Scientist: How does a small protein grip a site that mixes nonpolar patches with charged side chains and backbone hydrogen-bonding groups, both comfortable in water? That is the problem on this bacterial ABM domain-containing protein.

The target sequence: MFVHMSIHSPRDAFRDHLRDSMHRFGGALENVDGFIDGGVFEDEKTGQLIGMCRWRSRQDMEENIHVAAEAVQHDDFDRWEYNPPTSFLLEEK

The starting minibinder, 90 residues long: SLWERAKELKKELKELIKELSKMPEFEDVKANVNAFTLEGNPSYTVFIPPKEPVEDEEIKKELKKVMEEMAKYFRAFAEKHGVKIFVIIS

Predicted starting complex, target first:
């Protein structure tokens, strides 16, 4: 199993816009081969939004994640969040 | 900070995109960029779609060659600045 994770820091006025974008990212992958599932989570302590997408393998993720990236390519992230997200590529051990 | 560097280089990437869009050989494509950080480095996804939807397979094939030529500029930028750029050609 392989995980793509991102941590976003929304501006208060645009939290719902960013949350919607993160749902569209995961939603674009619903029927993509190798995609297992995804979720959008909030860290209650910091208010950060965390997106996670689970894949059968690194290769499945690398070949198909562009479908999700394309779904949000026109979103105004500079307006919606304080900083670019911190992303992680995680292999299950 | 890593985030400030990522934002500064995003601006430079947008300027590069602007300069490339002035070149006649790239008139039928466009480019968009989103920033993130990965493994302690500024990182970017660069999209190079056609300006107009294209259904003709021979035209698509020629546009992909143009998109690959544009991608070379983003790969050169990535090497120059020590950052990661993931180029998406669709």

Colleague: The design pairs its first strand with the target's backbone, from binder Thr37 to target Pro85 and Ser87. Its first helix meets target Asp78 and the loop around Asn83, while its other strands face a target helix. All structures and binding effects here are computed, not measured, and may be mistaken.

Scientist: Quick sanity check on Thr45Val with Ile89Leu in the binder: gain, loss, or wash?

Colleague: A predicted loss, so the start remains the running best. These positions, on the second and third strands, have no lasting target contact before or after. Elsewhere, binder Phe36 loses its packing with target Ser87, and binder Leu38 with target Phe88, which suggests an indirect effect.

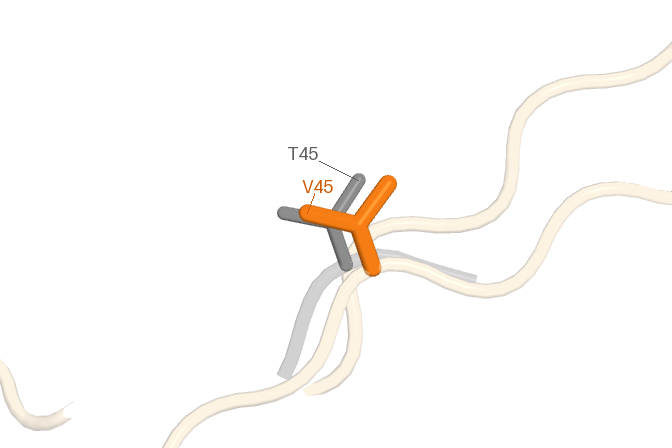
Thr45Val, with the old side chain gray and the new one orange; target residues, blue in close-ups, are too distant to appear here. The close-ups each come from a single predicted structure, whose polar contacts are dashed; the discussion ignores those that don't recur across predictions.

Scientist: Following Asn34Ser and Ile88Val, how does binding compare with the running best?

Colleague: It is predicted to be far worse. Binder Asn34, on the first strand, rests against target Phe77, and binder Ile88, on the third, against target His66 and Glu70. Both substitutions shorten a side chain and might loosen the fit, but the mutant has no reliable modelled complex to confirm that.

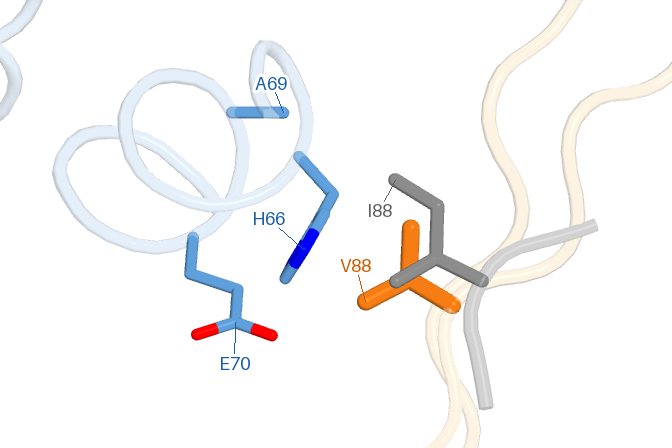
Ile88Val beside target His66, Ala69 and Glu70.

Scientist: Should I expect Ala35Leu to leave binding intact, or change it?

Colleague: Expect a large change for the worse. Binder Ala35, on the first strand, sets its methyl against target Pro84. With leucine, the binder cannot be placed with confidence. I infer that there is little room so close to the paired backbones.

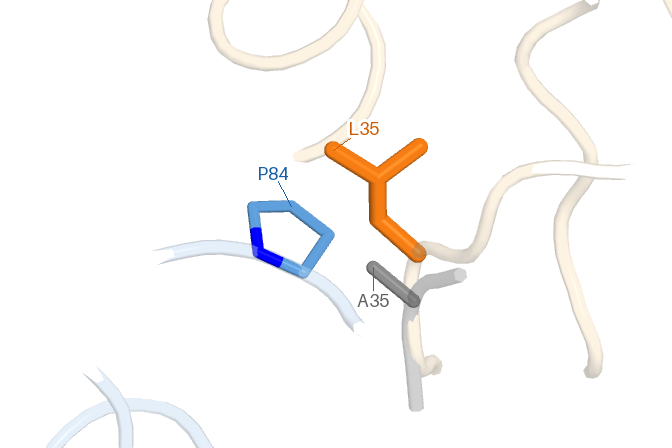
Ala35Leu beside target Pro84.

Scientist: Rate Phe47Ala with Pro49Leu: helps, hurts, or neutral?

Colleague: Hurts badly, in the prediction. Binder Phe47, on the second strand, covers target Ala69, Glu70 and Gln73, and the binder's loop residue Pro49 just grazes that glutamine. The mutant's position is uncertain. Lost nonpolar surface or a less constrained loop could be responsible.

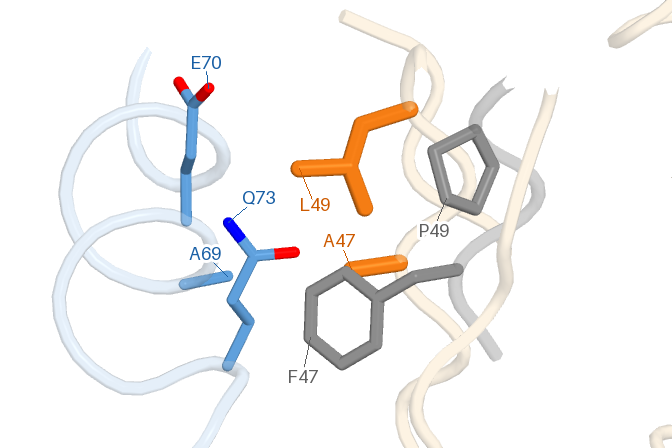
Phe47Ala and Pro49Leu with target Ala69, Glu70 and Gln73.

Scientist: Lys14Phe with Phe36Met: gain, loss, or wash?

Colleague: A large predicted loss, with no dependable bound arrangement. Binder Lys14, in the first helix, forms a salt bridge with target Asp78 that phenylalanine cannot make. Binder Phe36, on the first strand, lies against target Pro85 and Ser87, and methionine trades its flat ring for a flexible chain. Either could matter.

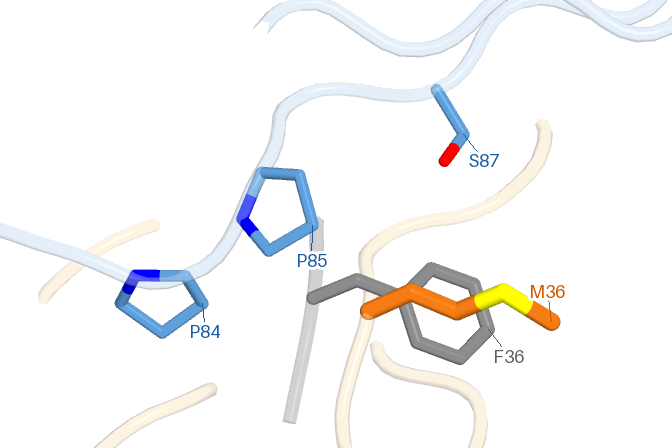
Phe36Met near target Pro84, Pro85 and Ser87.

Scientist: After Trp3Tyr and Glu39Arg, how does the mutant compare with the running best?

Colleague: Its computed binding is far worse. Binder Trp3, in the first helix, leans on target Asn83, while binder Glu39, in a loop, only brushes target Ser87. One substitution changes the ring and adds a hydroxyl, and the other reverses a charge. No trustworthy complex emerges, so the cause stays open.

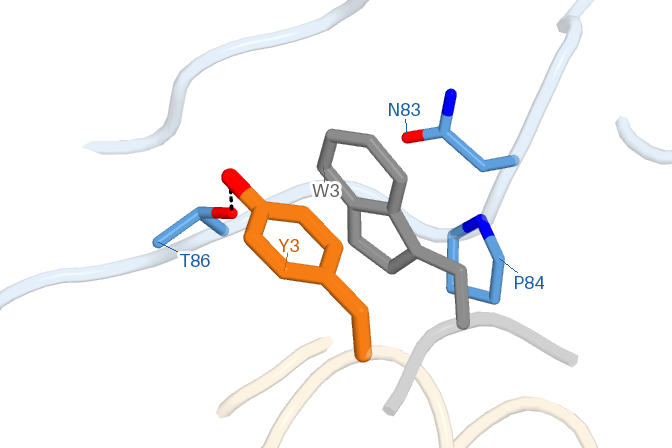
Trp3Tyr near target Asn83, Pro84 and Thr86.

Scientist: Would Trp3Phe with Leu38Pro leave binding intact, or change it?

Colleague: Change it, much for the worse, by prediction. Along with the ring facing target Asn83, this alters binder Leu38, which nestles against target Ser87, Phe88 and Leu89. The new contacts are unresolved. Proline lacks an amide hydrogen and could distort the pairing strand, though this mutant cannot separate the substitutions.

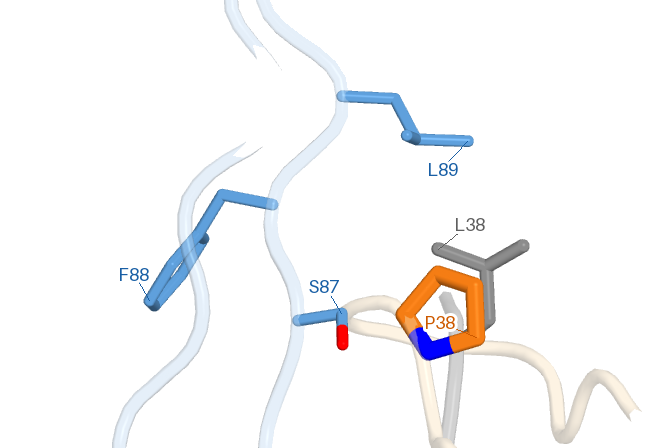
Leu38Pro beside target Ser87, Phe88 and Leu89.

Scientist: Rate Asn34Glu with Phe36Lys: helps, hurts, or neutral?

Colleague: It is predicted to hurt greatly, leaving no convincing placement. Both substitutions put charges on the binder's first strand, where Asn34 meets target Phe77 and Phe36 meets target Pro85 and Ser87. An aromatic ring and a proline probably offer charged groups little compensation for shedding water.

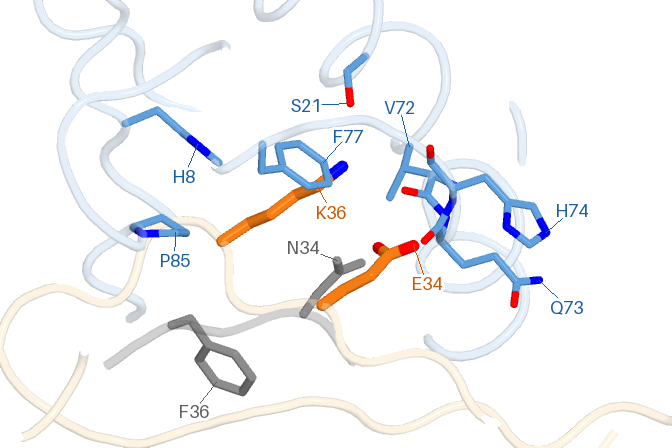
Phe36Lys and Asn34Glu, laid onto the earlier design's pose, with target His8, Ser21, Val72, Gln73, His74, Phe77 and Pro85.

Scientist: A quick check on Leu38Lys with Phe47Leu: gain, loss, or wash?

Colleague: A large computed loss. Lysine brings a charge to where binder Leu38 meets the nonpolar target residues Phe88 and Leu89, and leucine replaces the binder's ring against the target helix. Burying a charge is costly, but with the mutant's position unsettled, blaming it is only an inference.

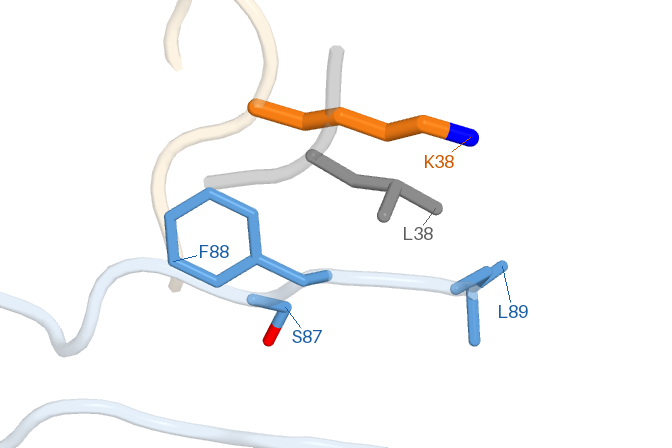
Leu38Lys beside target Ser87, Phe88 and Leu89.

Scientist: Following Trp3Phe alone, how does the binder compare with the running best?

Colleague: It is predicted to bind better and becomes the running best. Binder Phe3 keeps tryptophan's contact with target Asn83 and adds Pro84, although binder Phe36 slips off target Ser87. The smaller ring may settle more closely on this loop. That also points to Leu38Pro as the likely trouble in the earlier pair.

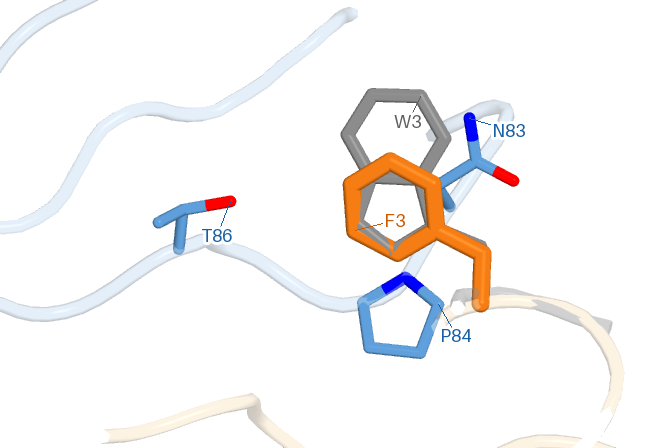
Trp3Phe near target Asn83, Pro84 and Thr86.

Scientist: Should I expect Phe3Lys to leave that design's binding intact, or change it?

Colleague: Expect it to become far worse. The ring lying against target Asn83 and Pro84 gives way to a flexible, charged chain, and the modelled complex becomes unreliable. This loop seems to prefer a flat, nonpolar partner, and binder Phe3 stays.

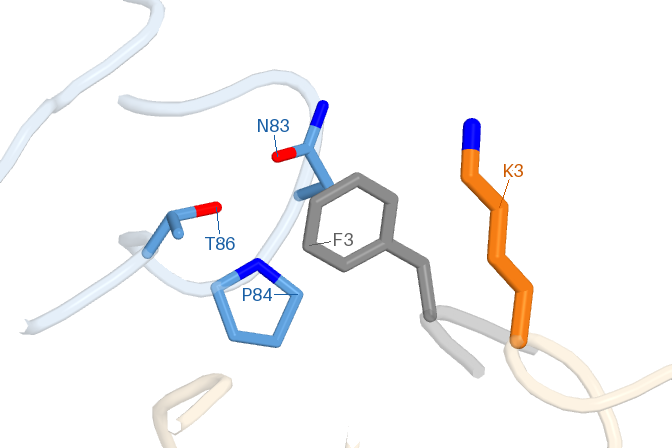
Phe3Lys near target Asn83, Pro84 and Thr86.

Scientist: Rate Ala35Val with Glu39Gly: helps, hurts, or neutral?

Colleague: Hurts severely, as modelled, with no clear bound position. Valine may crowd target Pro84 where binder Ala35 fits, consistent with the leucine result. But glycine also removes the side chain skimming target Ser87 and could loosen the binder's loop, so the blame cannot be assigned.

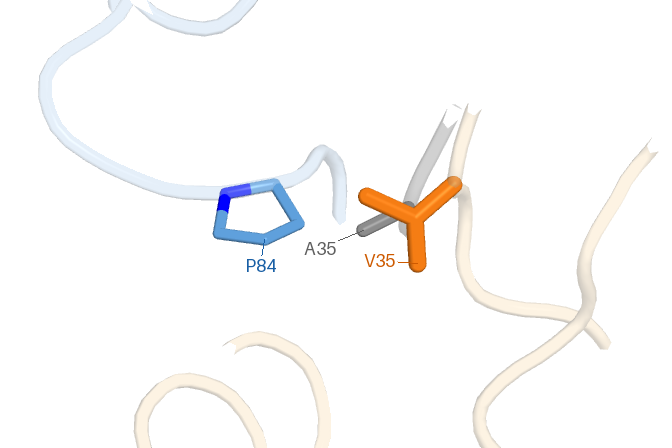
Ala35Val beside target Pro84.

Scientist: Phe47Tyr: gain, loss, or wash?

Colleague: A predicted loss. Binder Tyr47 still meets target Glu70 and Gln73 but gives up Ala69. Binder Phe3, Leu38 and Ile88 also lose touch with target Pro84, Ser87 and Glu70, respectively, while binder Phe36 regains target Ser87. Accommodating the added hydroxyl may shift the whole binder.

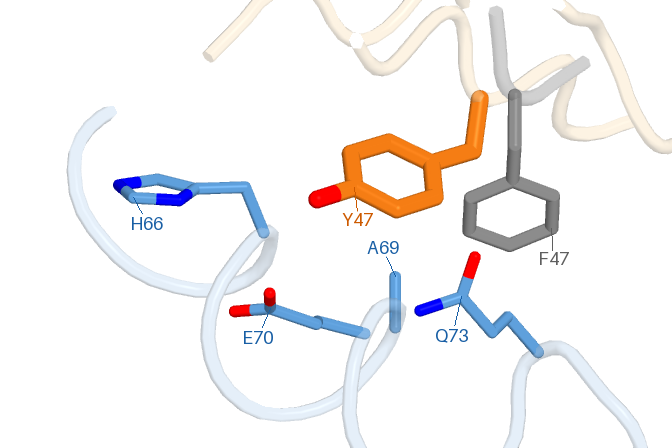
Phe47Tyr with target His66, Ala69, Glu70 and Gln73.

Scientist: With Lys10Glu, how does binding compare with the running best?

Colleague: It is computed to be far worse. Binder Lys10 sits one helical turn from Lys14, and both form salt bridges with target Asp78. The mutant yields no credible complex, plausibly because glutamate turns attraction into repulsion.

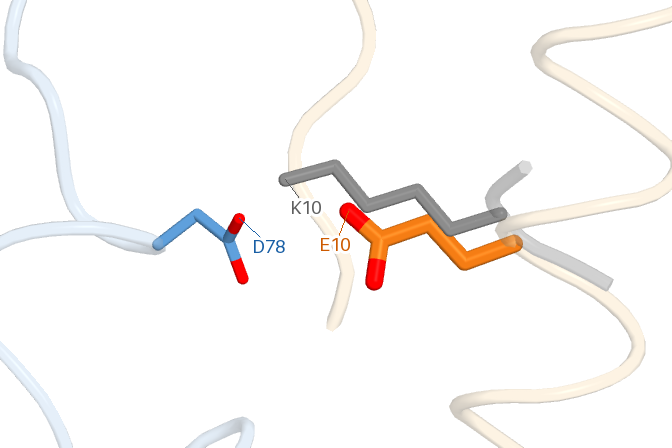
Lys10Glu beside target Asp78.

Scientist: Would Lys10Arg with Asn32Tyr leave binding intact, or change it?

Colleague: The prediction is a large change for the worse. Binder Arg10 keeps the salt bridge to target Asp78 and adds packing against it. On the first strand, binder Asn32 only skims target Gln73 and His74, whereas Tyr32 rests on that histidine and hydrogen-bonds to it. These contacts look favorable and do not explain the result.

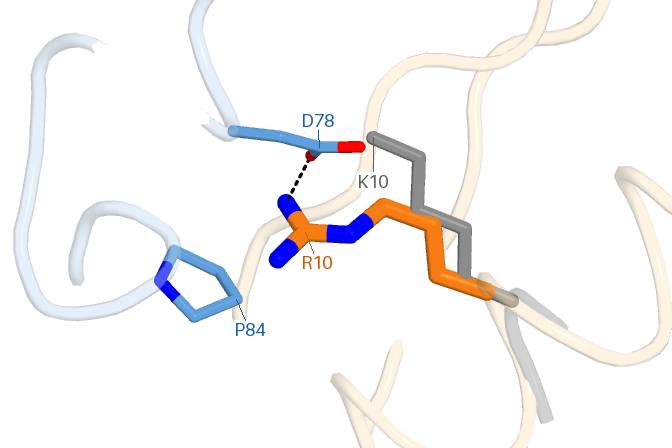
Lys10Arg near target Asp78 and Pro84.

Scientist: Rate Asn34Gln with Phe47Val: helps, hurts, or neutral?

Colleague: Helps, by prediction, and both join Phe3 in the running best. Binder Gln34 keeps the contact with target Phe77 and, being one methylene longer, hydrogen-bonds to the backbone of target Val72, Gln73 and Asp75. Binder Val47 retains target Glu70 and Gln73 but loses Ala69. The new hydrogen bonds are a plausible explanation, though neither substitution appears alone.

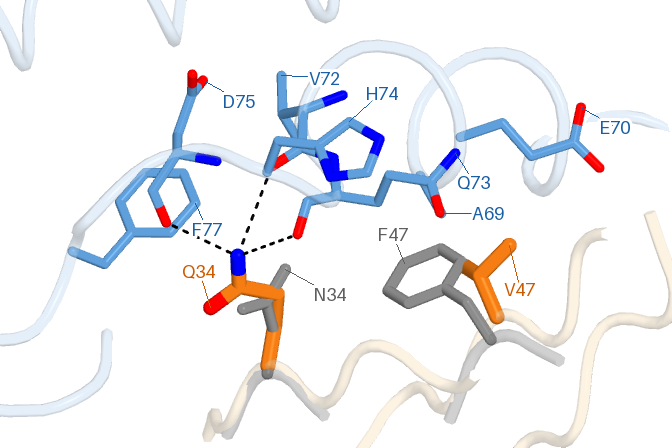
Asn34Gln and Phe47Val with target Ala69, Glu70, Val72, Gln73, His74, Asp75 and Phe77.

Scientist: Quick sanity check on Gln34Ile: gain, loss, or wash?

Colleague: A large predicted loss. Binder Ile34 touches target Val72 and Phe77, but its hydrocarbon side chain cannot make glutamine's hydrogen bonds to the backbone. Binder Val47 and Ile88 both lose target Glu70 too. I infer that nonpolar packing cannot replace the amide here.

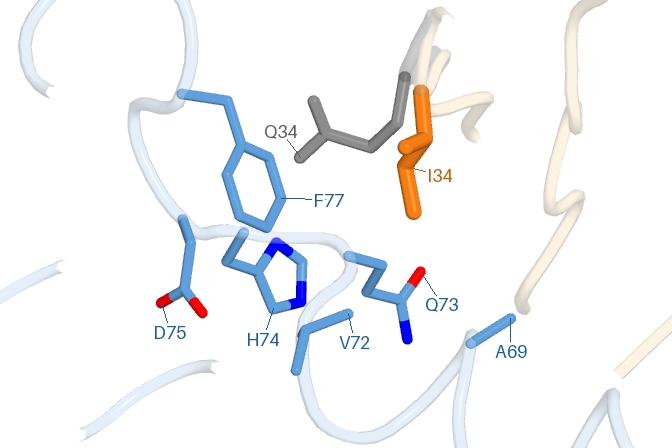
Gln34Ile with target Ala69, Val72, Gln73, His74, Asp75 and Phe77.

Scientist: Following Lys30Glu and Phe86Met, how does the binder compare with the running best?

Colleague: It is predicted to bind better, and both substitutions are kept. Binder position 30, in a loop, only grazes target His74 with either charge. On the third strand, binder Phe86 has no persistent target contact, while Met86 reaches target Ile65. Binder Ser90 also gains a hydrogen bond to target Glu70. Methionine's flexibility may suit that helix surface, but the charge reversal could contribute too.

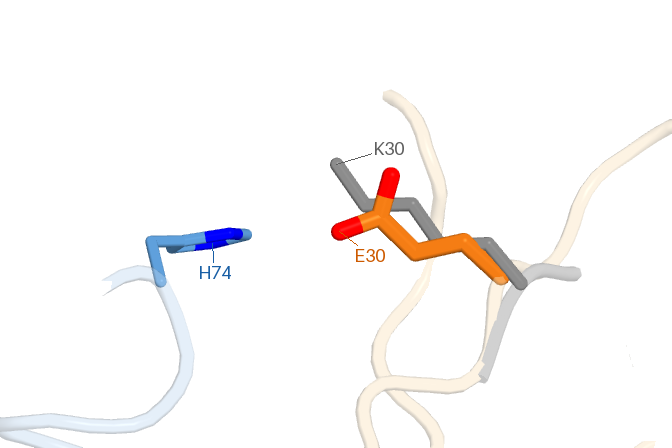
Lys30Glu near target His74.

Scientist: Which design is best overall?

Colleague: The one carrying Trp3Phe, Lys30Glu, Asn34Gln, Phe47Val and Phe86Met. It is predicted to bind far better than the start, and its interface is modelled with confidence.

Its sequence: SLFERAKELKKELKELIKELSKMPEFEDVEANVQAFTLEGNPSYTVVIPPKEPVEDEEIKKELKKVMEEMAKYFRAFAEKHGVKIMVIIS

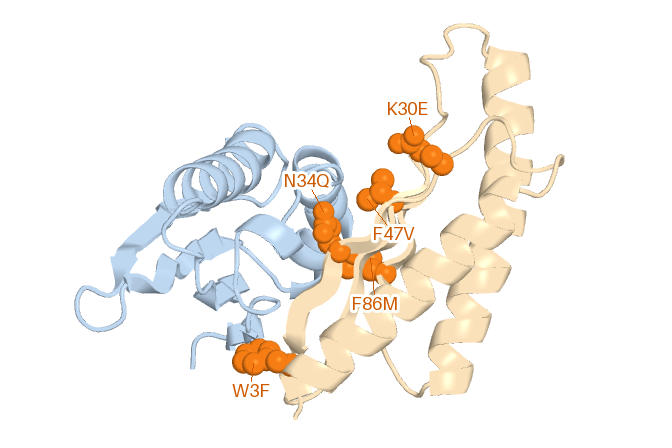
The whole final complex, with the target pale blue, the binder pale orange and the side chains that differ from the start as orange spheres.

Scientist: So what does this target want from a binder?

Colleague: The predictions favor a strand paired through binder Thr37 to the backbone of target Pro85 and Ser87, flanked by nonpolar side chains: small Ala35 against target Pro84, aromatic Phe36 against target Pro85, and Leu38 against target Phe88 and Leu89. At binder position 34, they favor glutamine, whose amide reaches the target backbone while its chain rests on target Phe77.

On the binder's first helix, they favor phenylalanine at position 3 beside target Asn83, and retain Lys7 for hydrogen bonds to that loop and the positive Lys10 and Lys14 facing target Asp78. Binder Val47, Met86 and Ile88 supply nonpolar cover for the target helix, where a ring is not essential, and binder Ser90 adds a hydrogen bond to target Glu70.

The clearest things to avoid in the binder, judging from predictions for single substitutions, are bulk at 35, a negative charge at 10, lysine at 3, isoleucine in place of the amide at 34, and tyrosine at 47. Proline or charges at the pairing strand's contact positions also look unfavorable, though that evidence comes only from paired substitutions.